# Reading a minibinder's interface with guanylate kinase

The target is guanylate kinase from Trichodesmium erythraeum.

Target sequence: MQTGKLIVLTGPSGVGKGTLLSCLLHRHPGLAFSVSVTTRSPRPGEVEGKSYFFVDHDQFREMIESEELLEWAEYAGNFYGTPRVPVIENIEQGRSMILEIELQGARQIQRTFPDALRIFILPPSMAELEERLWGRGQDSEEAITKRLQRATEELEAATEFDIQLVNDSIEDTLQNLDKILFHFRE

Starting binder sequence: MDIFERILEKLGSFIRKRIPEPSPAYQYIKKKIFDKDDISLSEILDFARNFLDPEELKVIEEGVEEYKSQ

In silico complex, binder last:
């Protein structure tokens, strides 16, 4: 029986990674995504084991020390990570898994799961990325400038990845992703 | 509830009608919409264009235009 593939999507904020992953999961019911571990408290409507695996900070630290996470990062005072065992189980059962992770996590996966296919999603231009970073239109120019600077720095890391894809038309990008993933679906 | 939050609530409601709640796609989208984790107007429109029928899409587009005009 053929094993599945771990696929990692990375790219700067605003490039459309979330929409791409959502569309892929909808088009391919056989793809799995990883339920993250977090130290954040559950919100109304969230379900343990479906939304996240909710743990406290001591438990999370223990998971790091025991190498139970493929990658982890801190965001807004809380930790988030990808649990190793569910990923391995899906892959060994022949189910491919796709992750949306930020650059620092993708660098960790290079060490912790070197067989992963790491894909960097690029904007069609910096001008189009800047427009998308405008967000809700309520942010200061200083905040937008800082986001654009961070995105520029992240784009310099694109060559660390196995594949670079420009996300101009979502449909074209999805067709390219389907072609890239084609081998494991035959 | 402000206009932006109303747009997100409508988008989530429309998506629930089209994508079964137990599916991995729904669970991932729920995380992105309900977490409101830096979702932008352009991403809202991207979700709407890819998942909603034309009538529902128009509702979201009108909401976005209303938000921009305030």
């Amino acid at each position: 029986m053929q094993t599945g593939k771990l696929i990692v999507l990375t790219g700067p904020s605003g490039v459309g990674k979330g929409t791409l992953l959502s569309c892929l999961l909808h088009r391919h019911p056989g793809l799995a995504f990883s339920v993250s571990v977090t130290t954040r408290s559950p919100r109304p409507g969230e379900v343990e084991g479906k939304s996240y695996f909710f743990v406290d900070h001591d438990q999370f630290r223990e998971m790091i020390e025991s190498e139970e996470l493929l990658e982890w990062a801190e965001y807004a005072g809380n930790f988030y990570g990808t649990p190793r065992v569910p990923v391995i189980e899906n892959i060994e059962q022949g189910r491919s898994m796709i992750l949306e992770i930020e650059l620092q996590g993708a660098r960790q996966i290079q060490r912790t799961f070197p067989d992963a296919l790491r894909i960097f999603i690029l904007p069609p231009s910096m001008a189009e990325l800047e427009e998308r970073l405008w967000g809700r239109g309520q942010d200061s120019e200083e905040a937008i400038t800082k986001r654009l600077q961070r995105a520029t720095e992240e784009l310099e890391a694109a060559t660390e990845f196995d594949i670079q894809l420009v996300n101009d038309s979502i449909e074209d990008t999805l067709q390219n992703l389907d072609k890239i993933l084609f081998h494991f679906r035959e | 509830m402000d206009i932006f939050e109303r747009i997100l609530e409508k988008l989530g409601s429309f998506i629930r009608k089209r994508i079964p709640e137990p599916s991995p796609a729904y669970q991932y989208i729920k995380k992105k919409i309900f977490d409101k984790d830096d979702i932008s107007l352009s991403e809202i429109l991207d979700f709407a264009r890819n998942f909603l029928d034309p009538e529902e899409l128009k509702v979201i587009e009108e909401g976005v235009e209303e938000y921009k005009s305030q």

Nothing here is measured: every structure and every effect on binding is a computational prediction.

## Round 1: F34Y

The predicted effect of F34Y is an increase in binding. In the binder's second helix, F34 has no lasting contact with the target, whereas Y34 lies against target G45 and E46 and hydrogen-bonds through its backbone to target R43. Tyrosine's more polar ring may suit this charged loop. Binder D35 gives up its own backbone bond to R43, and binder K32 its salt bridge to target E100. This design becomes the reference, the best so far and the base for further swaps.

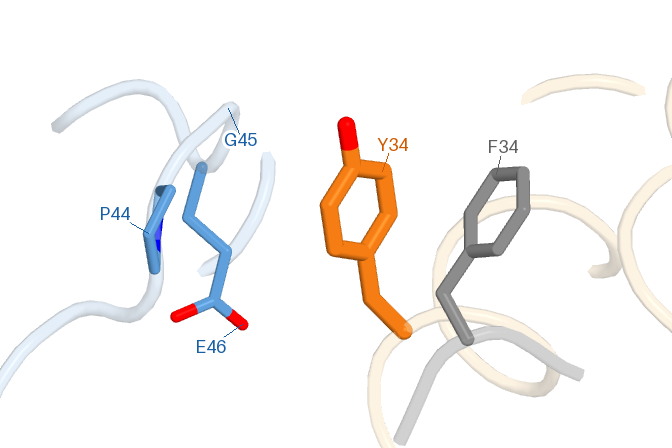
F34Y beside target P44, G45 and E46, with the old side chain in gray, the new one in orange and target residues in blue. In every panel, a dashed line is a polar contact in that particular model; the text goes by what most predictions agree on, which may be fewer bonds.

## Round 2: I19N/A25I

For I19N/A25I, predicted affinity falls sharply. Binder loop residue I19 rests on target H26, a contact that the polar asparagine lets go. In helix 2, I25 touches target L25 and H26 as alanine does, but nearby binder P24 and Q27 come away from target F33. Either lost hydrophobic contact or added bulk could be responsible. The reference stays.

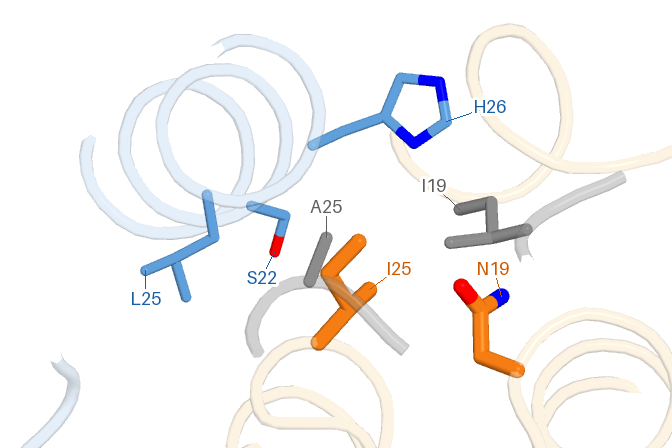
I19N/A25I with target S22, L25 and H26.

## Round 3: Y67R

With Y67R in place, the binder is predicted to fall far short of the reference. Y67, in helix 4, leans on target R136 and hydrogen-bonds to its backbone. The variant has no reliable pose, so its contacts cannot be read. Replacing an aromatic partner for arginine with another positive charge plausibly causes repulsion. Y67 is retained.

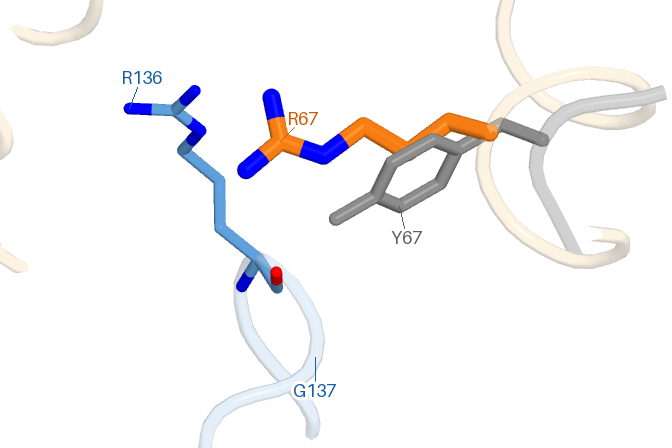
Y67R laid onto the earlier design's pose, near target R136 and G137.

## Round 4: K31R/F51Y

If the binder acquires K31R/F51Y, the complex is expected to be about as stable as before. At binder position 31, in helix 2, arginine lies against target Y52 just as lysine does. In helix 3, binder F51 covers target S22, C23 and H26, while Y51 exchanges that packing for a hydrogen bond to S22. This may be an even trade, though the two swaps could also offset each other. Neither is adopted.

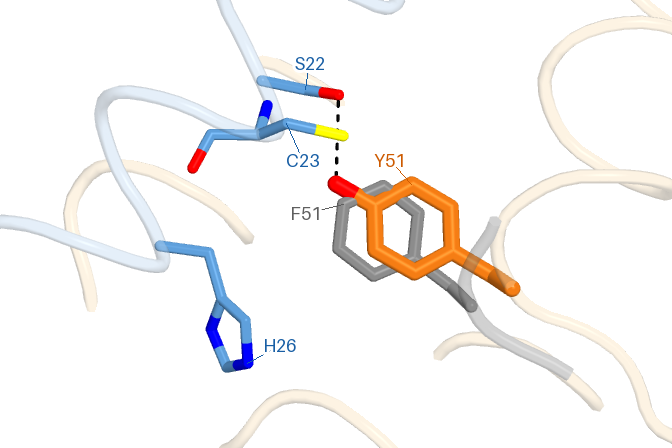
F51Y with target S22, C23 and H26.

## Round 5: I29L/S42E

The computed change in binding for I29L/S42E is a decrease. Either isoleucine or leucine at binder position 29, in helix 2, touches target S22. In helix 3, binder S42 hydrogen-bonds to the backbone of target R132, whereas E42 still touches that arginine but loses the bond and forms no salt bridge. Opposite charges need suitable geometry to pair. The lost bond may matter, but I29L could share the cost, and both swaps are dropped.

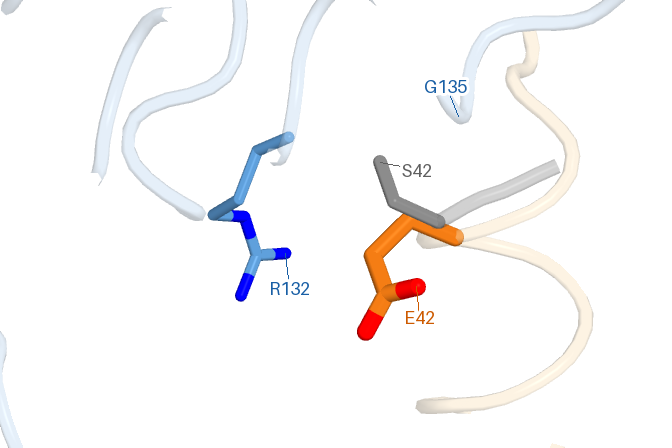
S42E near target R132 and G135.

## Round 6: N50H

N50H sends predicted affinity down. Binder N50, in helix 3, touches target C23 and I170, and histidine keeps both while also reaching target T19. Farther away, binder Y34 loses its backbone bond to target R43 and its contact with G45. The local contacts do not explain the decline, and the reference is unchanged.

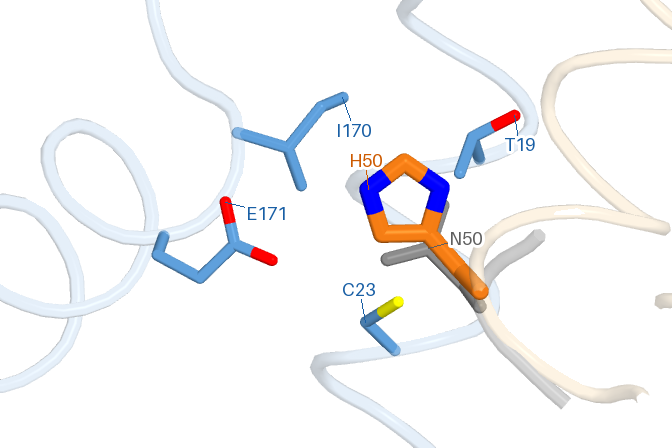
N50H among target T19, C23, I170 and E171.

## Round 7: K32N/I39V

Carrying K32N/I39V, the binder is predicted to underperform the reference badly. Binder position 32, in helix 2, only grazes target E100 before and after. Binder loop position 39 likewise brushes target R136, with valine also skimming G135. Such faint contacts explain little, although K32 forms a salt bridge with E100 in several other models, which neutral asparagine cannot do. Both swaps are discarded.

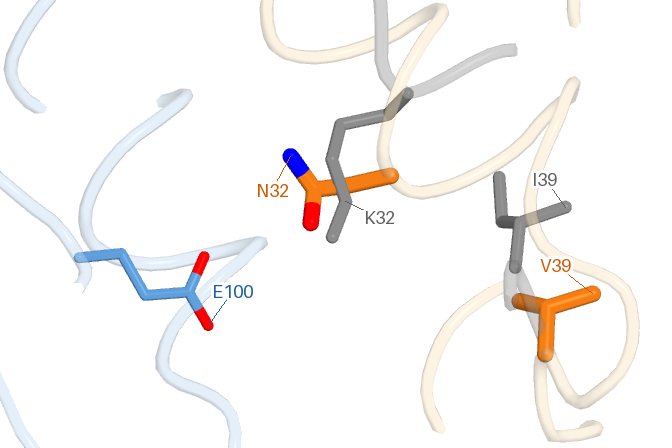
K32N/I39V with target E100.

## Round 8: P24N/S40L

Given P24N/S40L, the modelled complex becomes more stable. In helix 2, N24 keeps proline's contacts with target L25 and F33 and adds a hydrogen bond to the backbone of target L31, something proline has no donor for. In the binder loop, S40 touches target G135, while the larger, hydrophobic L40 settles against target L133 and W134.

Binder L41 also gains a backbone-to-backbone bond with W134, and binder E5 and K32 form salt bridges with target R136 and E100, respectively. Either swap could drive the gain, and both enter the reference.

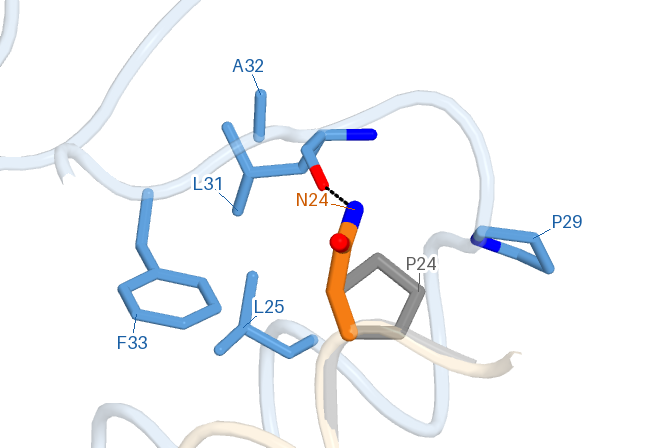
P24N with target L25, P29, L31, A32 and F33.

## Round 9: A25V

For A25V, the prediction is weaker binding. Binder A25 sits against target L25 and H26, and valine additionally touches S22, while the distant salt bridge from binder D2 to target R136 disappears. The extra contact may reflect crowding between helices, and valine's branching near the backbone also suits a helix less well than alanine. This isolated swap suggests that A25I contributed to the loss in round 2. Alanine stays.

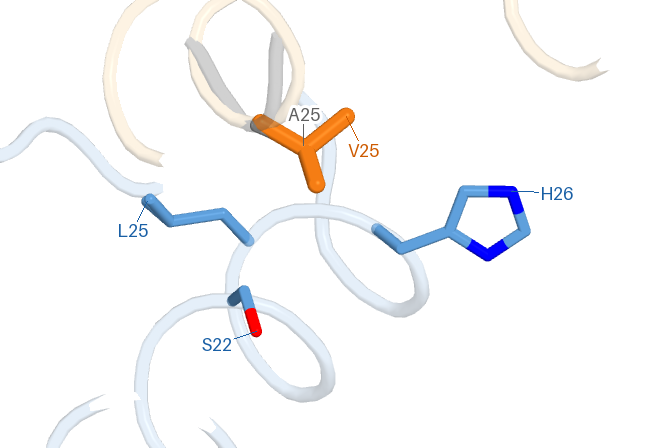
A25V against target S22, L25 and H26.

## Round 10: F4H/A25I

Predicted affinity drops steeply with F4H/A25I. In the reference, binder F4 in helix 1 rests on target R136, and binder A25 meets target L25 and H26. The variant cannot be placed with confidence. Crowding at position 25 would fit the earlier rounds, but histidine's smaller, more polar ring may also be a poorer partner for R136. Neither swap is kept.

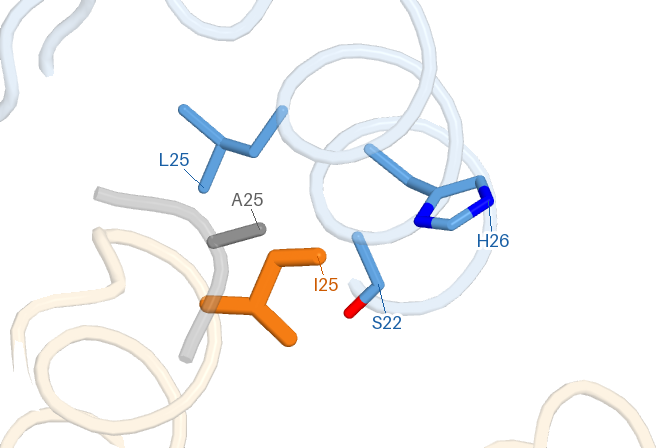
A25I near target S22, L25 and H26.

## Round 11: I19L/D38R

With I19L/D38R in place, the binder is predicted to outbind the reference. Both positions lie in binder loops. I19 by now only brushes target H26, whereas L19 makes firm contact. Binder D38 touches and hydrogen-bonds to target Y75; R38 gives up the bond, keeps the contact and forms a salt bridge with target E102.

A long, positive side chain seems well suited to reaching that glutamate, though the leucine may contribute too. Binder Y34 also gains a hydrogen bond to the backbone of target G45. The pair is carried forward as the new reference.

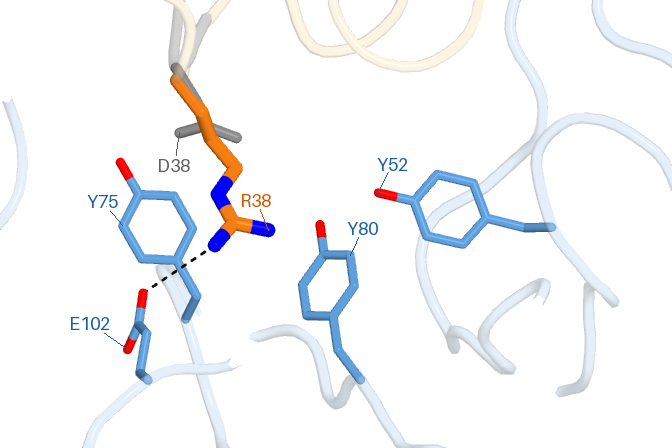
D38R among target Y52, Y75, Y80 and E102.

## Round 12: A25V/F51H

Should the binder acquire A25V/F51H, the complex is expected to be less stable. Binder V25 again adds target S22 to alanine's contacts. Binder H51 touches and hydrogen-bonds to S22 but gives up phenylalanine's contacts with target C23 and H26, and binder L19 also leaves H26. A25V is already unfavorable alone, so this round cannot establish the histidine's effect. The reference holds.

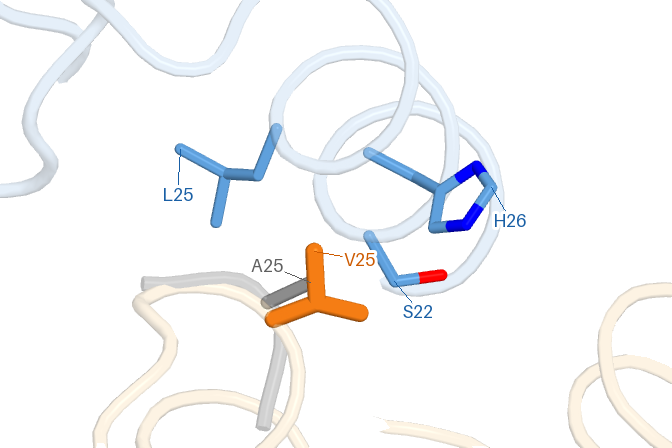
A25V beside target S22, L25 and H26.

## Round 13: A25Y/D35Q

The computed effect of A25Y/D35Q is a large decrease in binding. Binder loop residue D35 forms a salt bridge with target R40 and both touches and hydrogen-bonds to target Y52. Glutamine removes the charge needed for that bridge, while tyrosine at binder position 25 puts a large ring where even valine seems too big. No trustworthy pose emerges to separate these explanations, and both swaps are set aside.

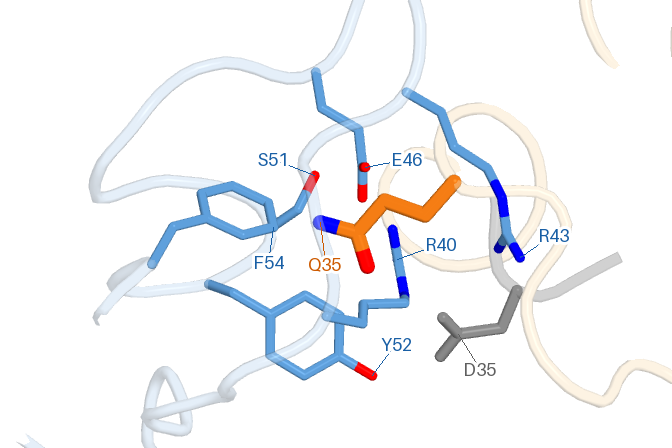
D35Q laid onto the earlier design's pose, near target R40, R43, E46, S51, Y52 and F54.

## Round 14: L19I/Y28D

L19I/Y28D lowers predicted affinity greatly, leaving no dependable pose. Binder Y28, in helix 2, spreads across target G18, L21, S22, L25 and F33 and hydrogen-bonds to E100. Aspartate would remove that broad ring and bring negative charge toward the glutamate. Y28D is the likelier cause, since L19I merely restores the isoleucine found near target H26 in earlier references, but it is not tested alone. The reference is retained.

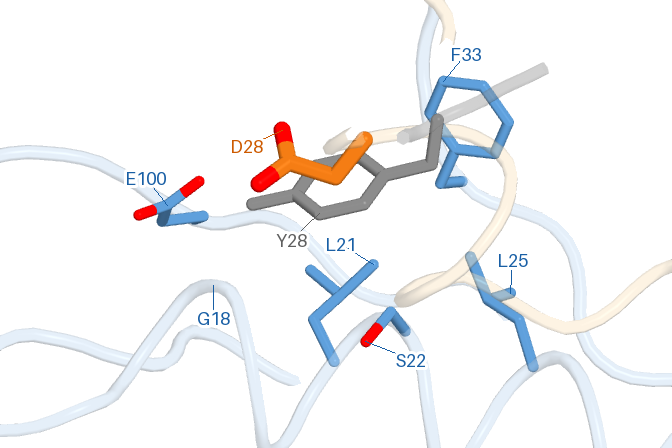
Y28D laid onto the earlier design's pose, among target G18, L21, S22, L25, F33 and E100.

## Round 15: F51H

With only F51H in place, the binder is predicted to trail the reference by a wide margin. Binder F51 covers target S22, C23 and H26, and the variant's placement is uncertain. Since tyrosine is tolerated in round 4, the site may prefer a larger, six-membered ring. The same histidine does less harm alongside A25V in round 12, which the contacts leave unexplained, so the size of the penalty deserves caution. F51 stays.

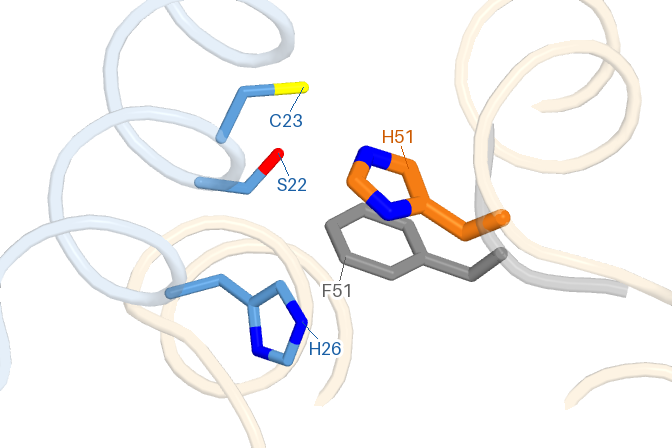
F51H laid onto the earlier design's pose, near target S22, C23 and H26.

## Round 16: N50F

Assuming the binder takes on N50F, the modelled complex is about as stable as before. Binder N50 now touches only target C23, and phenylalanine extends to T19 and I170, while binder D46 loses its salt bridge with target R132. Gain and loss may cancel. Histidine reaches the same residues in round 6 and fares worse, so covering this patch does not itself assure a benefit. N50 remains.

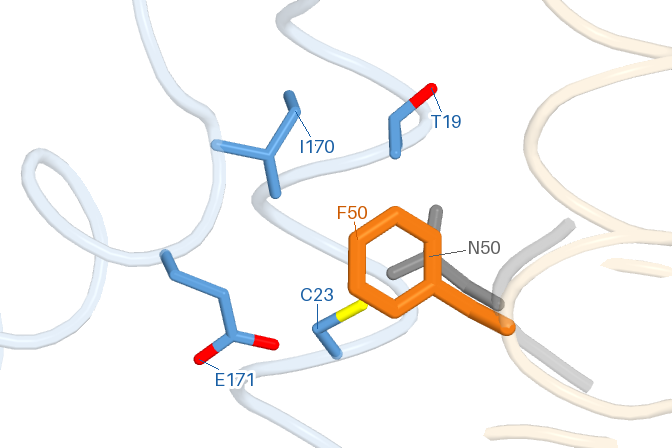
N50F among target T19, C23, I170 and E171.

## Round 17: Y28F/K32A

For Y28F/K32A, the predicted change is a steep loss of binding. Binder F28 keeps target G18, L21 and S22 but loses L25 and F33 and, lacking a hydroxyl, the hydrogen bond to E100. Binder A32 cannot replace lysine's salt bridge to that same glutamate. Leaving E100 without these partners is a plausible cause, although the swaps' shares are unknown and binder E5 also detaches from target R136. Neither swap is taken up.

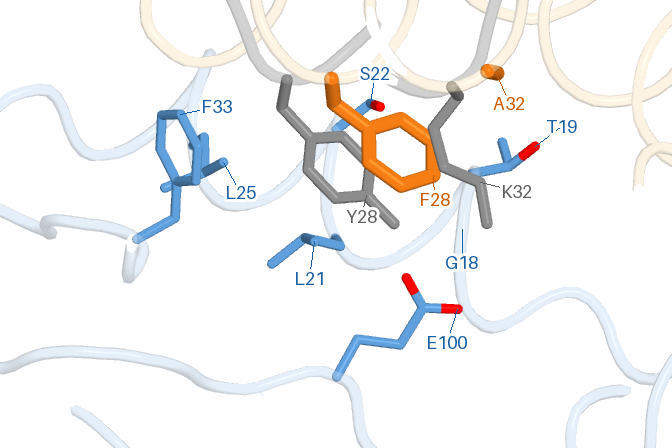
Y28F/K32A with target G18, T19, L21, S22, L25, F33 and E100.

## Round 18: I39H/L40M

Predicted affinity is far lower with I39H/L40M. In the binder loop, I39 only skims target G135, and histidine finds no lasting contact. Binder L40 nestles against target L133 and W134, whereas M40 merely brushes target S13, G14 and R147. Binder D2 and E5 also lose their salt bridges to target R136. Leucine's branched shape may anchor the loop better than flexible methionine, though I39H could contribute. The reference stands.

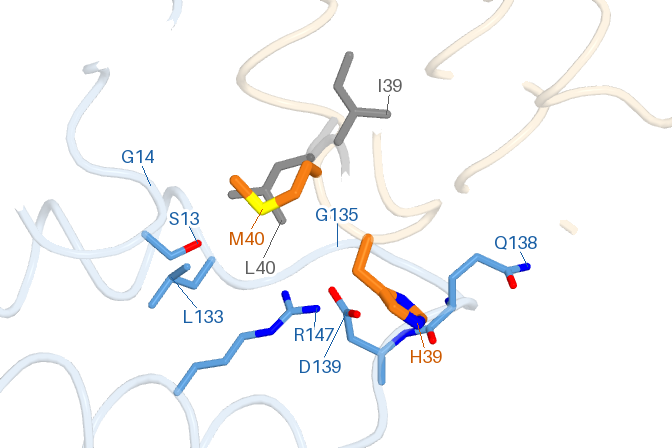
I39H/L40M near target S13, G14, L133, G135, Q138, D139 and R147.

## What this target wants from a binder

The best design is the reference from round 11, carrying I19L/P24N/F34Y/D38R/S40L. It is predicted to bind far better than the starting design, with a confidently modelled interface.

Final binder sequence: MDIFERILEKLGSFIRKRLPEPSNAYQYIKKKIYDKDRILLSEILDFARNFLDPEELKVIEEGVEEYKSQ

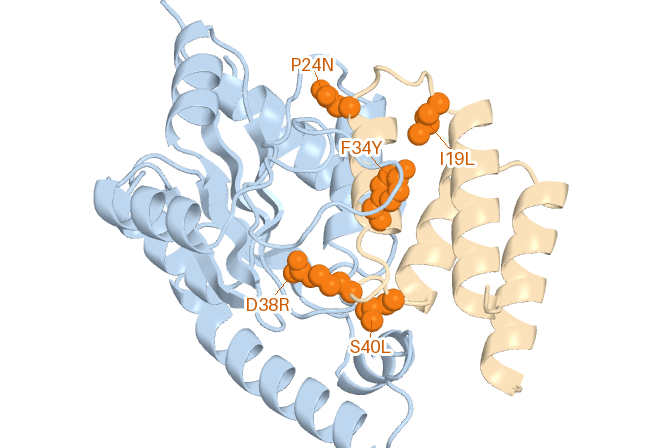
The final complex, with the target in pale blue, the binder in pale orange and side chains that differ from the start as orange spheres.

Along the target helix from G18 to H26, the predictions favor close hydrophobic packing: binder Y28, F47 and F51 supply broad rings, L19 meets H26, and position 25 stays as small as alanine. Binder N24 adds a hydrogen bond to the backbone of target L31.

Around this core, they favor matched polar partners. Binder Y28 and K32 engage target E100, positive R38 meets target E102, negative D35 meets target R40, and Y34 lies along the target's R43–E46 loop. Across target R132–G137, the preferred binder offers hydrophobic L40, hydrogen bonds from L41, S42 and Y67, and aromatic F4 and acidic D2 and E5 for R136. Many of these preferences rest on paired swaps or modelled contacts alone.

The predictions argue against bulk at binder position 25, histidine at 50 or 51, arginine at 67, and stripping target E100 of its partners. They favor contacts that suit the local shape and charge, since simply touching more of the target often brings no predicted gain.